The surface that this nanobody covers on a Caudoviricetes tail assembly chaperone is mostly helical. It combines a patch of hydrophobic side chains with a run of acidic and polar residues that continues into a loop. All structures and binding outcomes described here are computed predictions, and none is measured.

The target sequence: MTNIFKLDDIRSAAERRFAPTKFELGDGTVVTLPSVLRLGEKAREKVFAAIDEITDIQDQDDKDDSEVAEAVVEVTGRILAEVADRPKKLLASLEHDDIEVQAHLYMTVLTRWTKEVQMGEAESSPS

The starting nanobody: EVQVVESGGGLVQPGGSLRLSCAASGFTPSSGLVVVGWYRQAPGNQHERVAIIRNMGRTKYPDSVKGRFTISRDNAKNTGYLQMNSLKSEDTAVYYCATDDSFDNVKNLKYWGQGTQVTVSS

The two are predicted to dock like this:
Amino acid sequence: MTNIFKLDDIRSAAERRFAPTKFELGDGTVVTLPSVLRLGEKAREKVFAAIDEITDIQDQDDKDDSEVAEAVVEVTGRILAEVADRPKKLLASLEHDDIEVQAHLYMTVLTRWTKEVQMGEAESSPS
Amino acid sequence: EVQVVESGGGLVQPGGSLRLSCAASGFTPSSGLVVVGWYRQAPGNQHERVAIIRNMGRTKYPDSVKGRFTISRDNAKNTGYLQMNSLKSEDTAVYYCATDDSFDNVKNLKYWGQGTQVTVSS
């Protein structure tokens, strides 16, 4: 039996999961979000709740696209403001006159920030 | 172009289990799946979403399958899974995997497979 794994690949993957996510703004400023794995339990629970809330908002059939976008910006903005090292600079750079574009920018940042995180499978509690 | 291929369907007795797989390929190195949805369609019916998993492993299920179905994924392999337990004849359908490299529009995921048949009969 040969199961050969390269420790350097395992090490690099672990380093990516715990590494912060950095965004370079238009003026050259770098904003840093710590890895989700580095957050305290309370902050991580808020991120989970926000993702669930965004899903519920996006599932609504009777809201128009701009109403959905406004709600997404509000929920996502609360999380980014809590976790970024320079939240005011980040949020200002994500502002856009078109709320749907702004929502897309917010969601892109959230997606990139959480891309490397695998927290394991979490089952929803039955209701 | 991103391609999605389901596997793992088949014939099973009521109470049985199946595990479906959803292999995605063709993402750029800087992208990858961030959301996986499983849908089913029985003859004469519309699609029903039976599971979705998004960033950080957050999941959602309709009441009809909650507690019996479990969605999961392996982001390193761009692969999603659906574990289906305690299967009922009502679960008979073609099962489709859908995925996207963003979650801007979870009601209309971008990349779909061609489906795998699941048949639950005694």

Residues are numbered sequentially along each chain, not by an antibody scheme. At the start, the binder's CDR2 loop lies over target F48, I51 and T114, CDR3 meets target Q58 and M107, and CDR1 reaches target K115. Binder R49, R58, K60 and K107 form salt bridges with target aspartates. Each trial makes one edit to the current lead, initially this starting design, and is judged against it.

Trial 1 is N to L at position 55, in CDR2, and predicted binding is greatly reduced. The asparagine rests against target I51 and hydrogen bonds to target T114. Leucine is similar in size but has no amide to make that bond, which may matter in this setting. The variant cannot be placed reliably on the target, so the cause remains uncertain, and the edit is dropped.

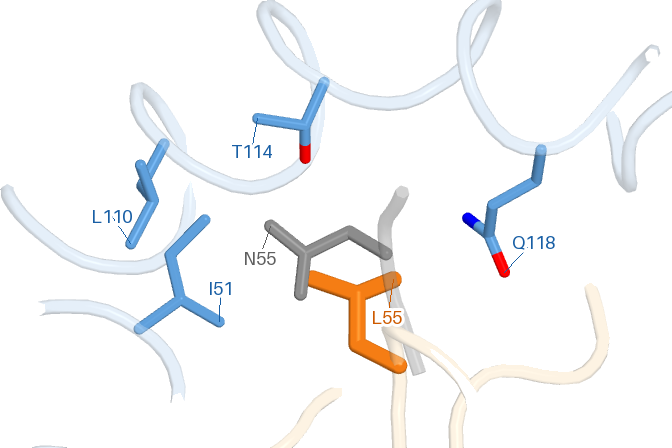
N to L at position 55, with the old side chain in gray, the new one in orange, and target I51, L110, T114 and Q118 in blue. The close-ups each come from a single predicted structure, whose polar contacts are dashed; the discussion ignores those that don't recur across predictions.

In trial 2, M to L at position 56, also in CDR2, greatly strengthens predicted binding. Methionine lies among target V36, V47, F48, I51 and T114. Leucine keeps these partners except V47 and adds V117. Its branched, less flexible side chain may fit the hydrophobic patch better, although the binder also shifts and some CDR3 contacts change. This variant becomes the current lead.

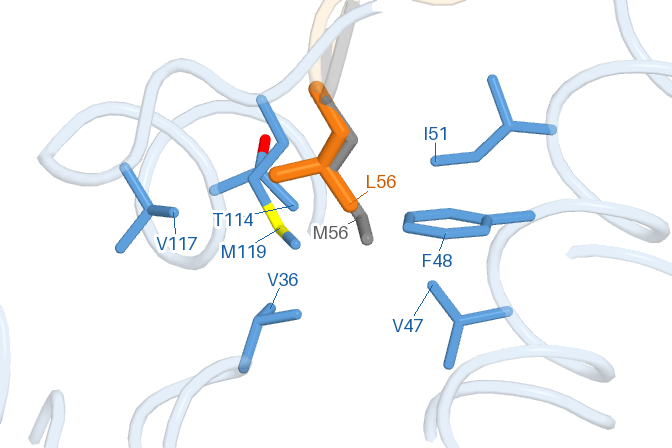
M to L at position 56, among target V36, V47, F48, I51, T114 and V117.

Modelled binding after trial 3, L to F at position 56, is much weaker. Whereas leucine nestles against target V36, F48 and I51, the phenylalanine variant has no dependable predicted placement. Both side chains are hydrophobic, so the likely difficulty is the bulk and rigidity of the ring. Leucine stays.

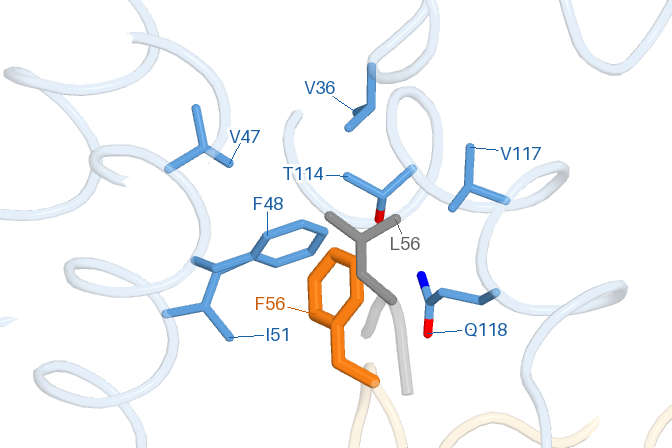
L to F at position 56, near target V36, F48, I51 and V117.

Trial 4 incorporates R to V at position 58, in CDR2, and is expected to reduce affinity. Arginine lies along target F48 and I51 and pairs its charge with target D52. Valine touches I51 and D52 but loses F48 and the salt bridge, while binder K60 switches from target D59 to D52. In this design the rearrangement apparently fails to compensate, and arginine is retained.

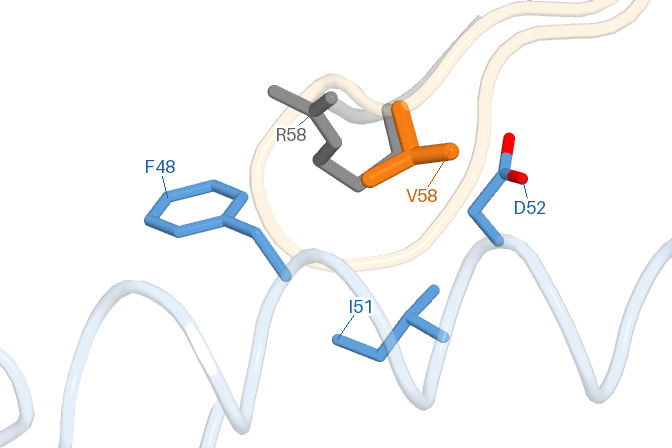
R to V at position 58, beside target F48, I51 and D52.

The variant in trial 5, D to T at position 104 in CDR3, is predicted to bind far less tightly than the current lead. Aspartate has a backbone hydrogen bond with target Q58 and leans on target M107, whereas threonine only grazes target V68 and A103. The binder shifts, and its R54 and N55 leave target I51. Aspartate may therefore help to orient the whole interface, and it is kept.

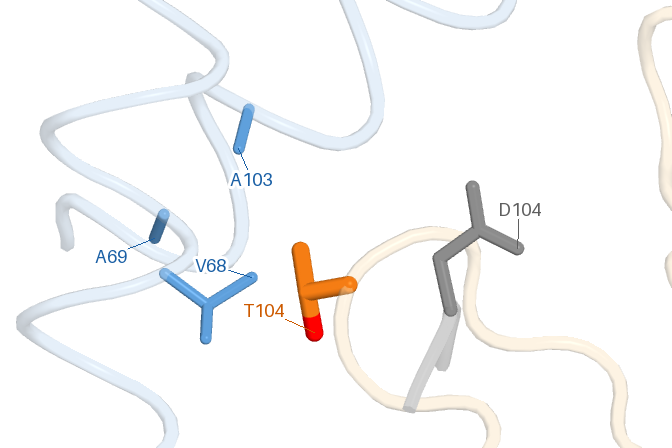
D to T at position 104, with the old binder laid onto the new pose near target V68, A69 and A103.

In trial 6 the binder carries L to Y at position 56 and falls far short of the current lead in predicted binding. No convincing complex emerges to compare with leucine's fit against target V36, F48 and I51. Since phenylalanine fares similarly, the ring is a likelier cause than the hydroxyl group. Leucine again stays.

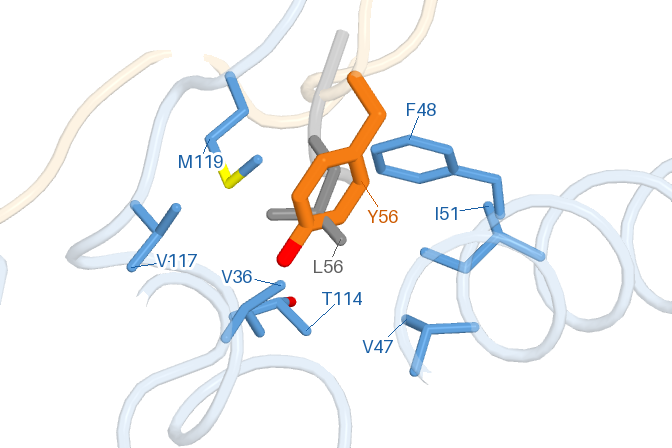
L to Y at position 56, near target V36, F48, I51 and M119.

With trial 7, K to R at position 60 in CDR2, computed binding is reduced. Lysine forms salt bridges with target D56 and D59. Arginine holds D56 but trades D59 for a hydrogen bond to the backbone of target D52. The charge is unchanged, which suggests that lysine's compact amino group better suits the spacing of these aspartates. The edit is set aside.

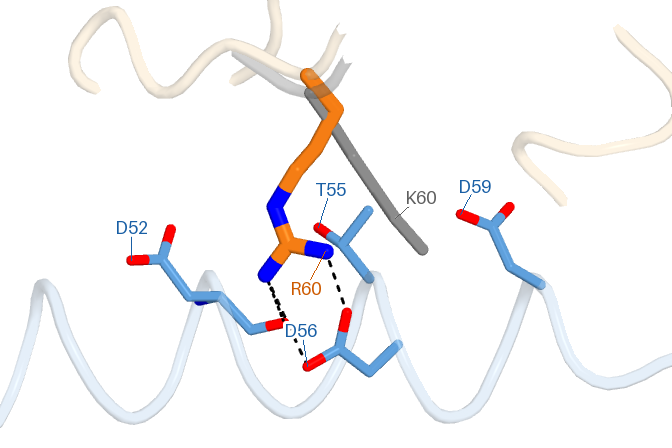
K to R at position 60, facing target D52, T55, D56 and D59.

In trial 8, D to L at position 104 sharply weakens predicted binding. Leucine gives up target Q58 and M107 for target V68, A69, E100 and H104. The binder moves, and its framework residue R49 loses a salt bridge to target D59. As with threonine, replacing aspartate seems to disturb the wider interface, and new local packing does not make up for it. The current lead stands.

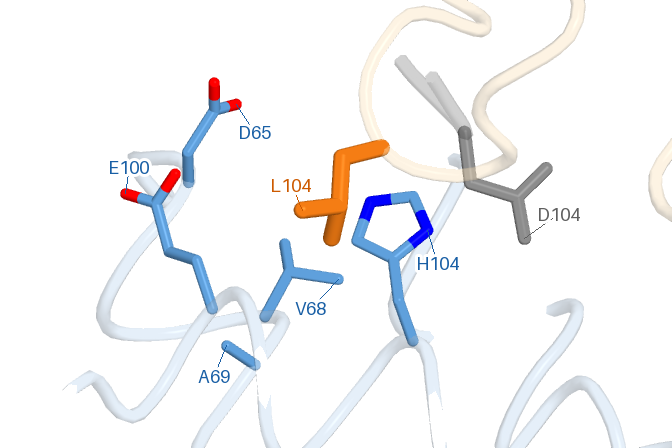
D to L at position 104, with the old binder laid onto the new pose near target V68, A69, E100 and H104.

Expected binding after trial 9, S to R at position 31 in CDR1, is far weaker. Serine only brushes target K115 in the current lead. A long, positive side chain could be crowded here or repelled by target K115 and R112, but the variant's placement is too uncertain to tell. Serine remains.

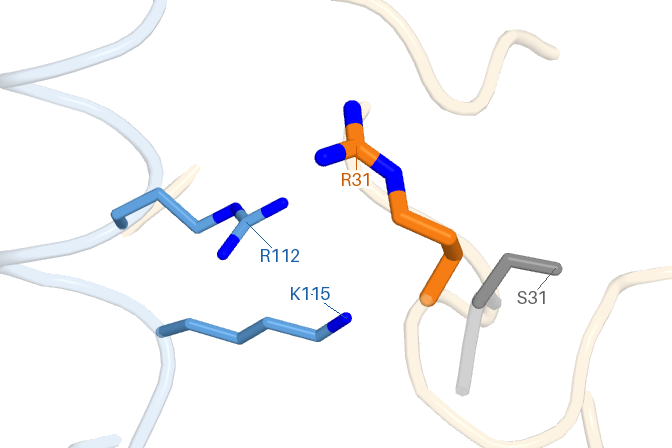
S to R at position 31, with the variant laid onto the earlier design's pose beside target R112 and K115.

Trial 10 introduces T to Q at position 59, in CDR2, and is predicted to lower affinity substantially. Threonine hydrogen bonds to target E121, in a loop near the end of the chain. Glutamine finds no lasting partner on the target, and the binder shifts. The longer side chain probably carries its polar group out of position, and threonine is kept.

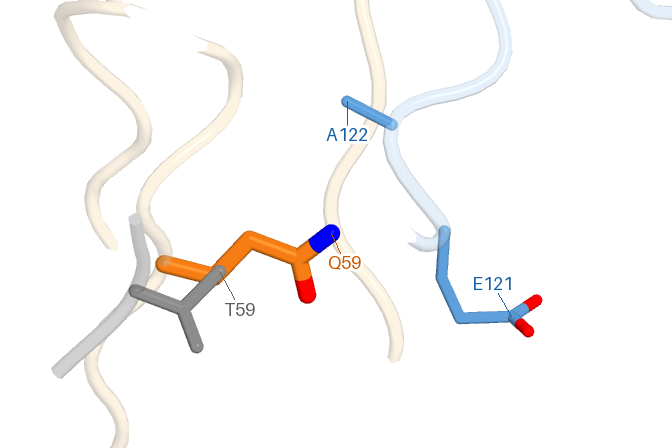
T to Q at position 59, next to target E121 and A122.

Trial 11 returns to N to L at position 55, and this variant is expected to bind more tightly than the current lead. Leucine forfeits the hydrogen bond to target T114, keeps target I51 and gains packing against target L110 and T111. The binder shifts, bringing its F103 onto I51 as well. The variant differs from that of trial 1 only in having leucine at position 56, so the effect of the edit depends on its neighbour. Binder L56 may permit a position in which nonpolar packing repays the lost bond. The current lead now carries L55 and L56.

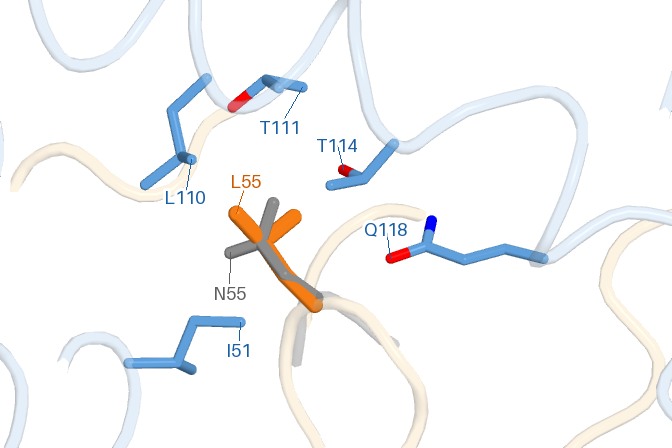
N to L at position 55, among target I51, L110, T111 and T114.

In trial 12 the binder carries R to V at position 54, in CDR2, and outperforms the current lead in modelled binding. Arginine has a salt bridge to target D52 and a hydrogen bond to target T55, while valine makes only glancing contact with target I51 and T55. Binder V106 gains a backbone hydrogen bond with target Q58, but the contacts do not fully explain the result. Confining a flexible, charged side chain may cost more than its bonds return. V54 joins L55 and L56 in the current lead.

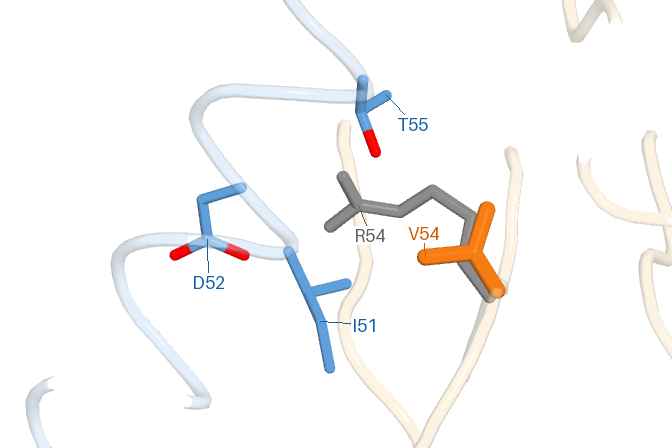
R to V at position 54, beside target I51, D52 and T55.

After trial 13, which repeats R to V at position 58, predicted binding is essentially unchanged. The salt bridge to target D52 again passes to binder K60, which releases target D59. This time valine keeps contact with target F48 as well as I51, which may be why it is tolerated here and not in trial 4. With no clear gain, arginine stays.

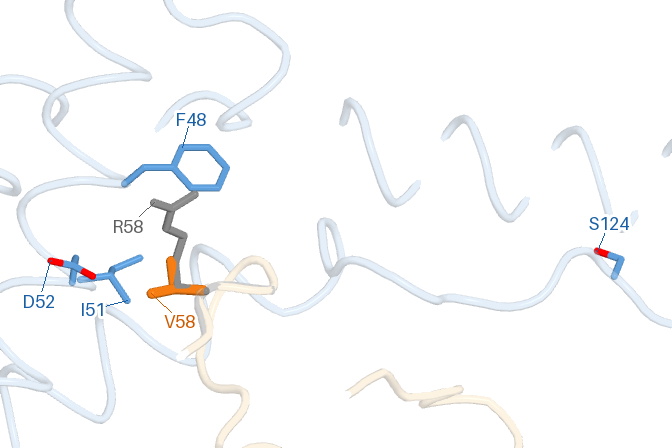
R to V at position 58, near target F48, I51, D52 and S124.

In trial 14, S to V at position 30 in CDR1 leaves computed binding about where it was. Serine scarcely reaches target K115, whereas valine has a backbone hydrogen bond with it and rests against target R112. These contacts appear too peripheral to add much, and the edit is not carried forward.

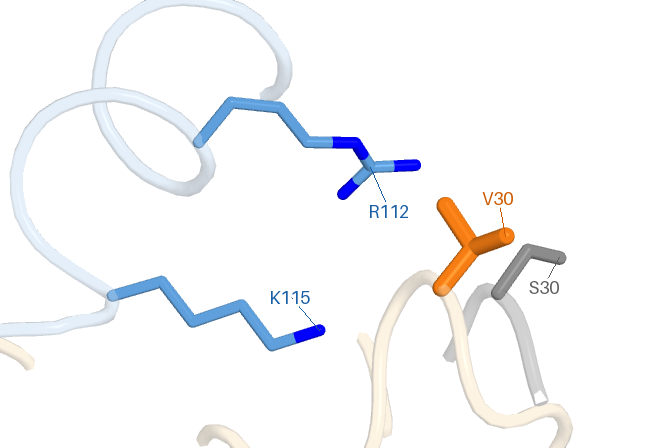
S to V at position 30, alongside target R112 and K115.

Predicted binding after trial 15, G to R at position 57 in CDR2, is much the same. Glycine lightly touches target M119, and arginine reaches a salt bridge with target E121. An ion pair with a loop may gain little over leaving both charges in water. The current lead keeps glycine.

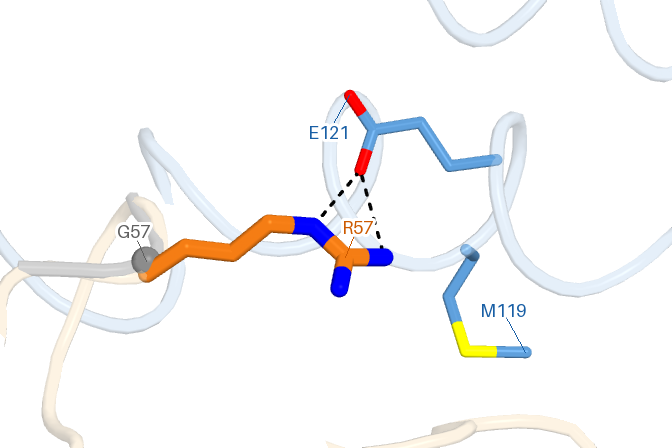
G to R at position 57, near target M119 and E121.

Trial 16 incorporates K to Y at position 107, in CDR3, and is not expected to alter affinity appreciably. On the target, lysine contacts Q58 and D59, hydrogen bonds to the backbone of Q60 and pairs with D61. Tyrosine simply lies against D59 and D61, while binder F103 gains contact with target L110. Packing seems to offset the lost polar bonds, and lysine is retained.

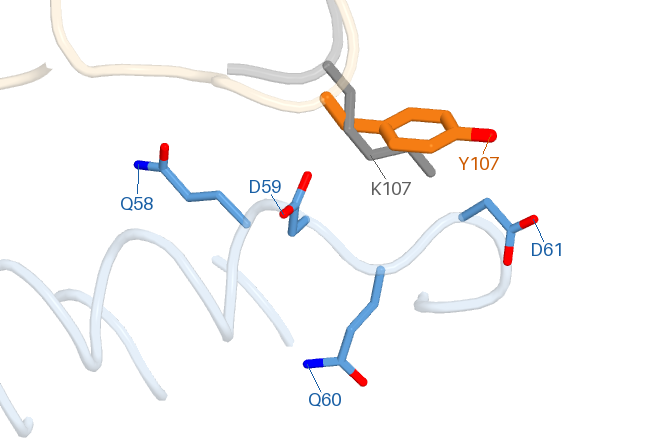
K to Y at position 107, beside target Q58, D59, Q60 and D61.

The variant in trial 17, G to D at position 57, is predicted to bind about as well as the current lead. Like glycine, aspartate only skims the target loop, here at Q118, M119 and G120. Neither charge makes a clear difference, which suggests that this side chain contributes little to recognition. Glycine stays.

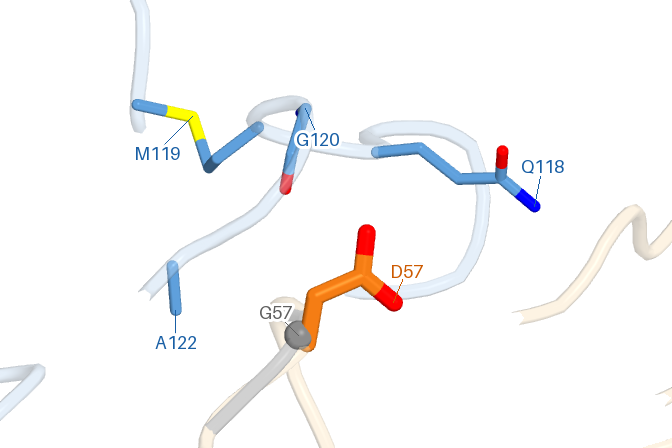
G to D at position 57, near target Q118, M119, G120 and A122.

The best design overall is the variant from trial 12, which combines R to V at position 54, N to L at position 55 and M to L at position 56. Its predicted binding is far stronger than that of the start, and its interface is modelled with confidence.

The final sequence: EVQVVESGGGLVQPGGSLRLSCAASGFTPSSGLVVVGWYRQAPGNQHERVAIIVLLGRTKYPDSVKGRFTISRDNAKNTGYLQMNSLKSEDTAVYYCATDDSFDNVKNLKYWGQGTQVTVSS

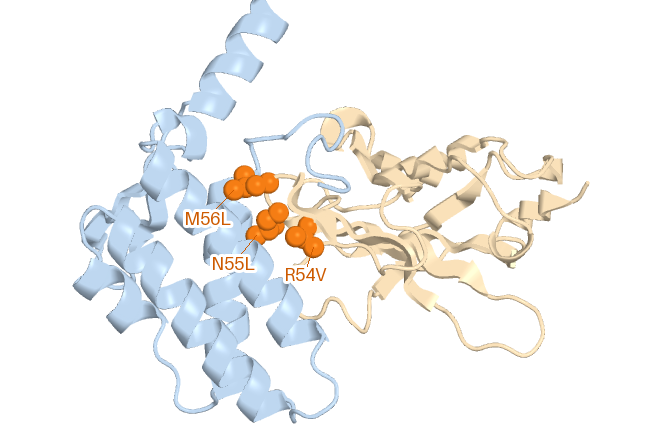
The whole final complex, with the target in pale blue, the binder in pale orange and the side chains that differ from the start as orange spheres.

Against this target, the predictions favor a hydrophobic centre bordered by charged partners for the aspartates. Binder L56 covers target V36, F48 and I51, while binder L55 and F103 extend the packing from I51 to target M107, L110 and T111. Leucine is favored at position 55 when position 56 is leucine too, and beside this pair a small valine at position 54 does better than arginine.

Along the acidic stretch, binder R49, R58 and K60 meet target D52, D56 and D59. Lysine is preferred to arginine at position 60, and position 58 tolerates valine once V54 and L55 are present. The predictions also favor binder T59 and D104, the latter lying against target Q58 and H104. Binder positions 30, 57 and 107 accept the edits tried without clear benefit. The changes to avoid are aromatic rings at position 56, arginine at position 31, glutamine at position 59, and threonine or leucine at position 104.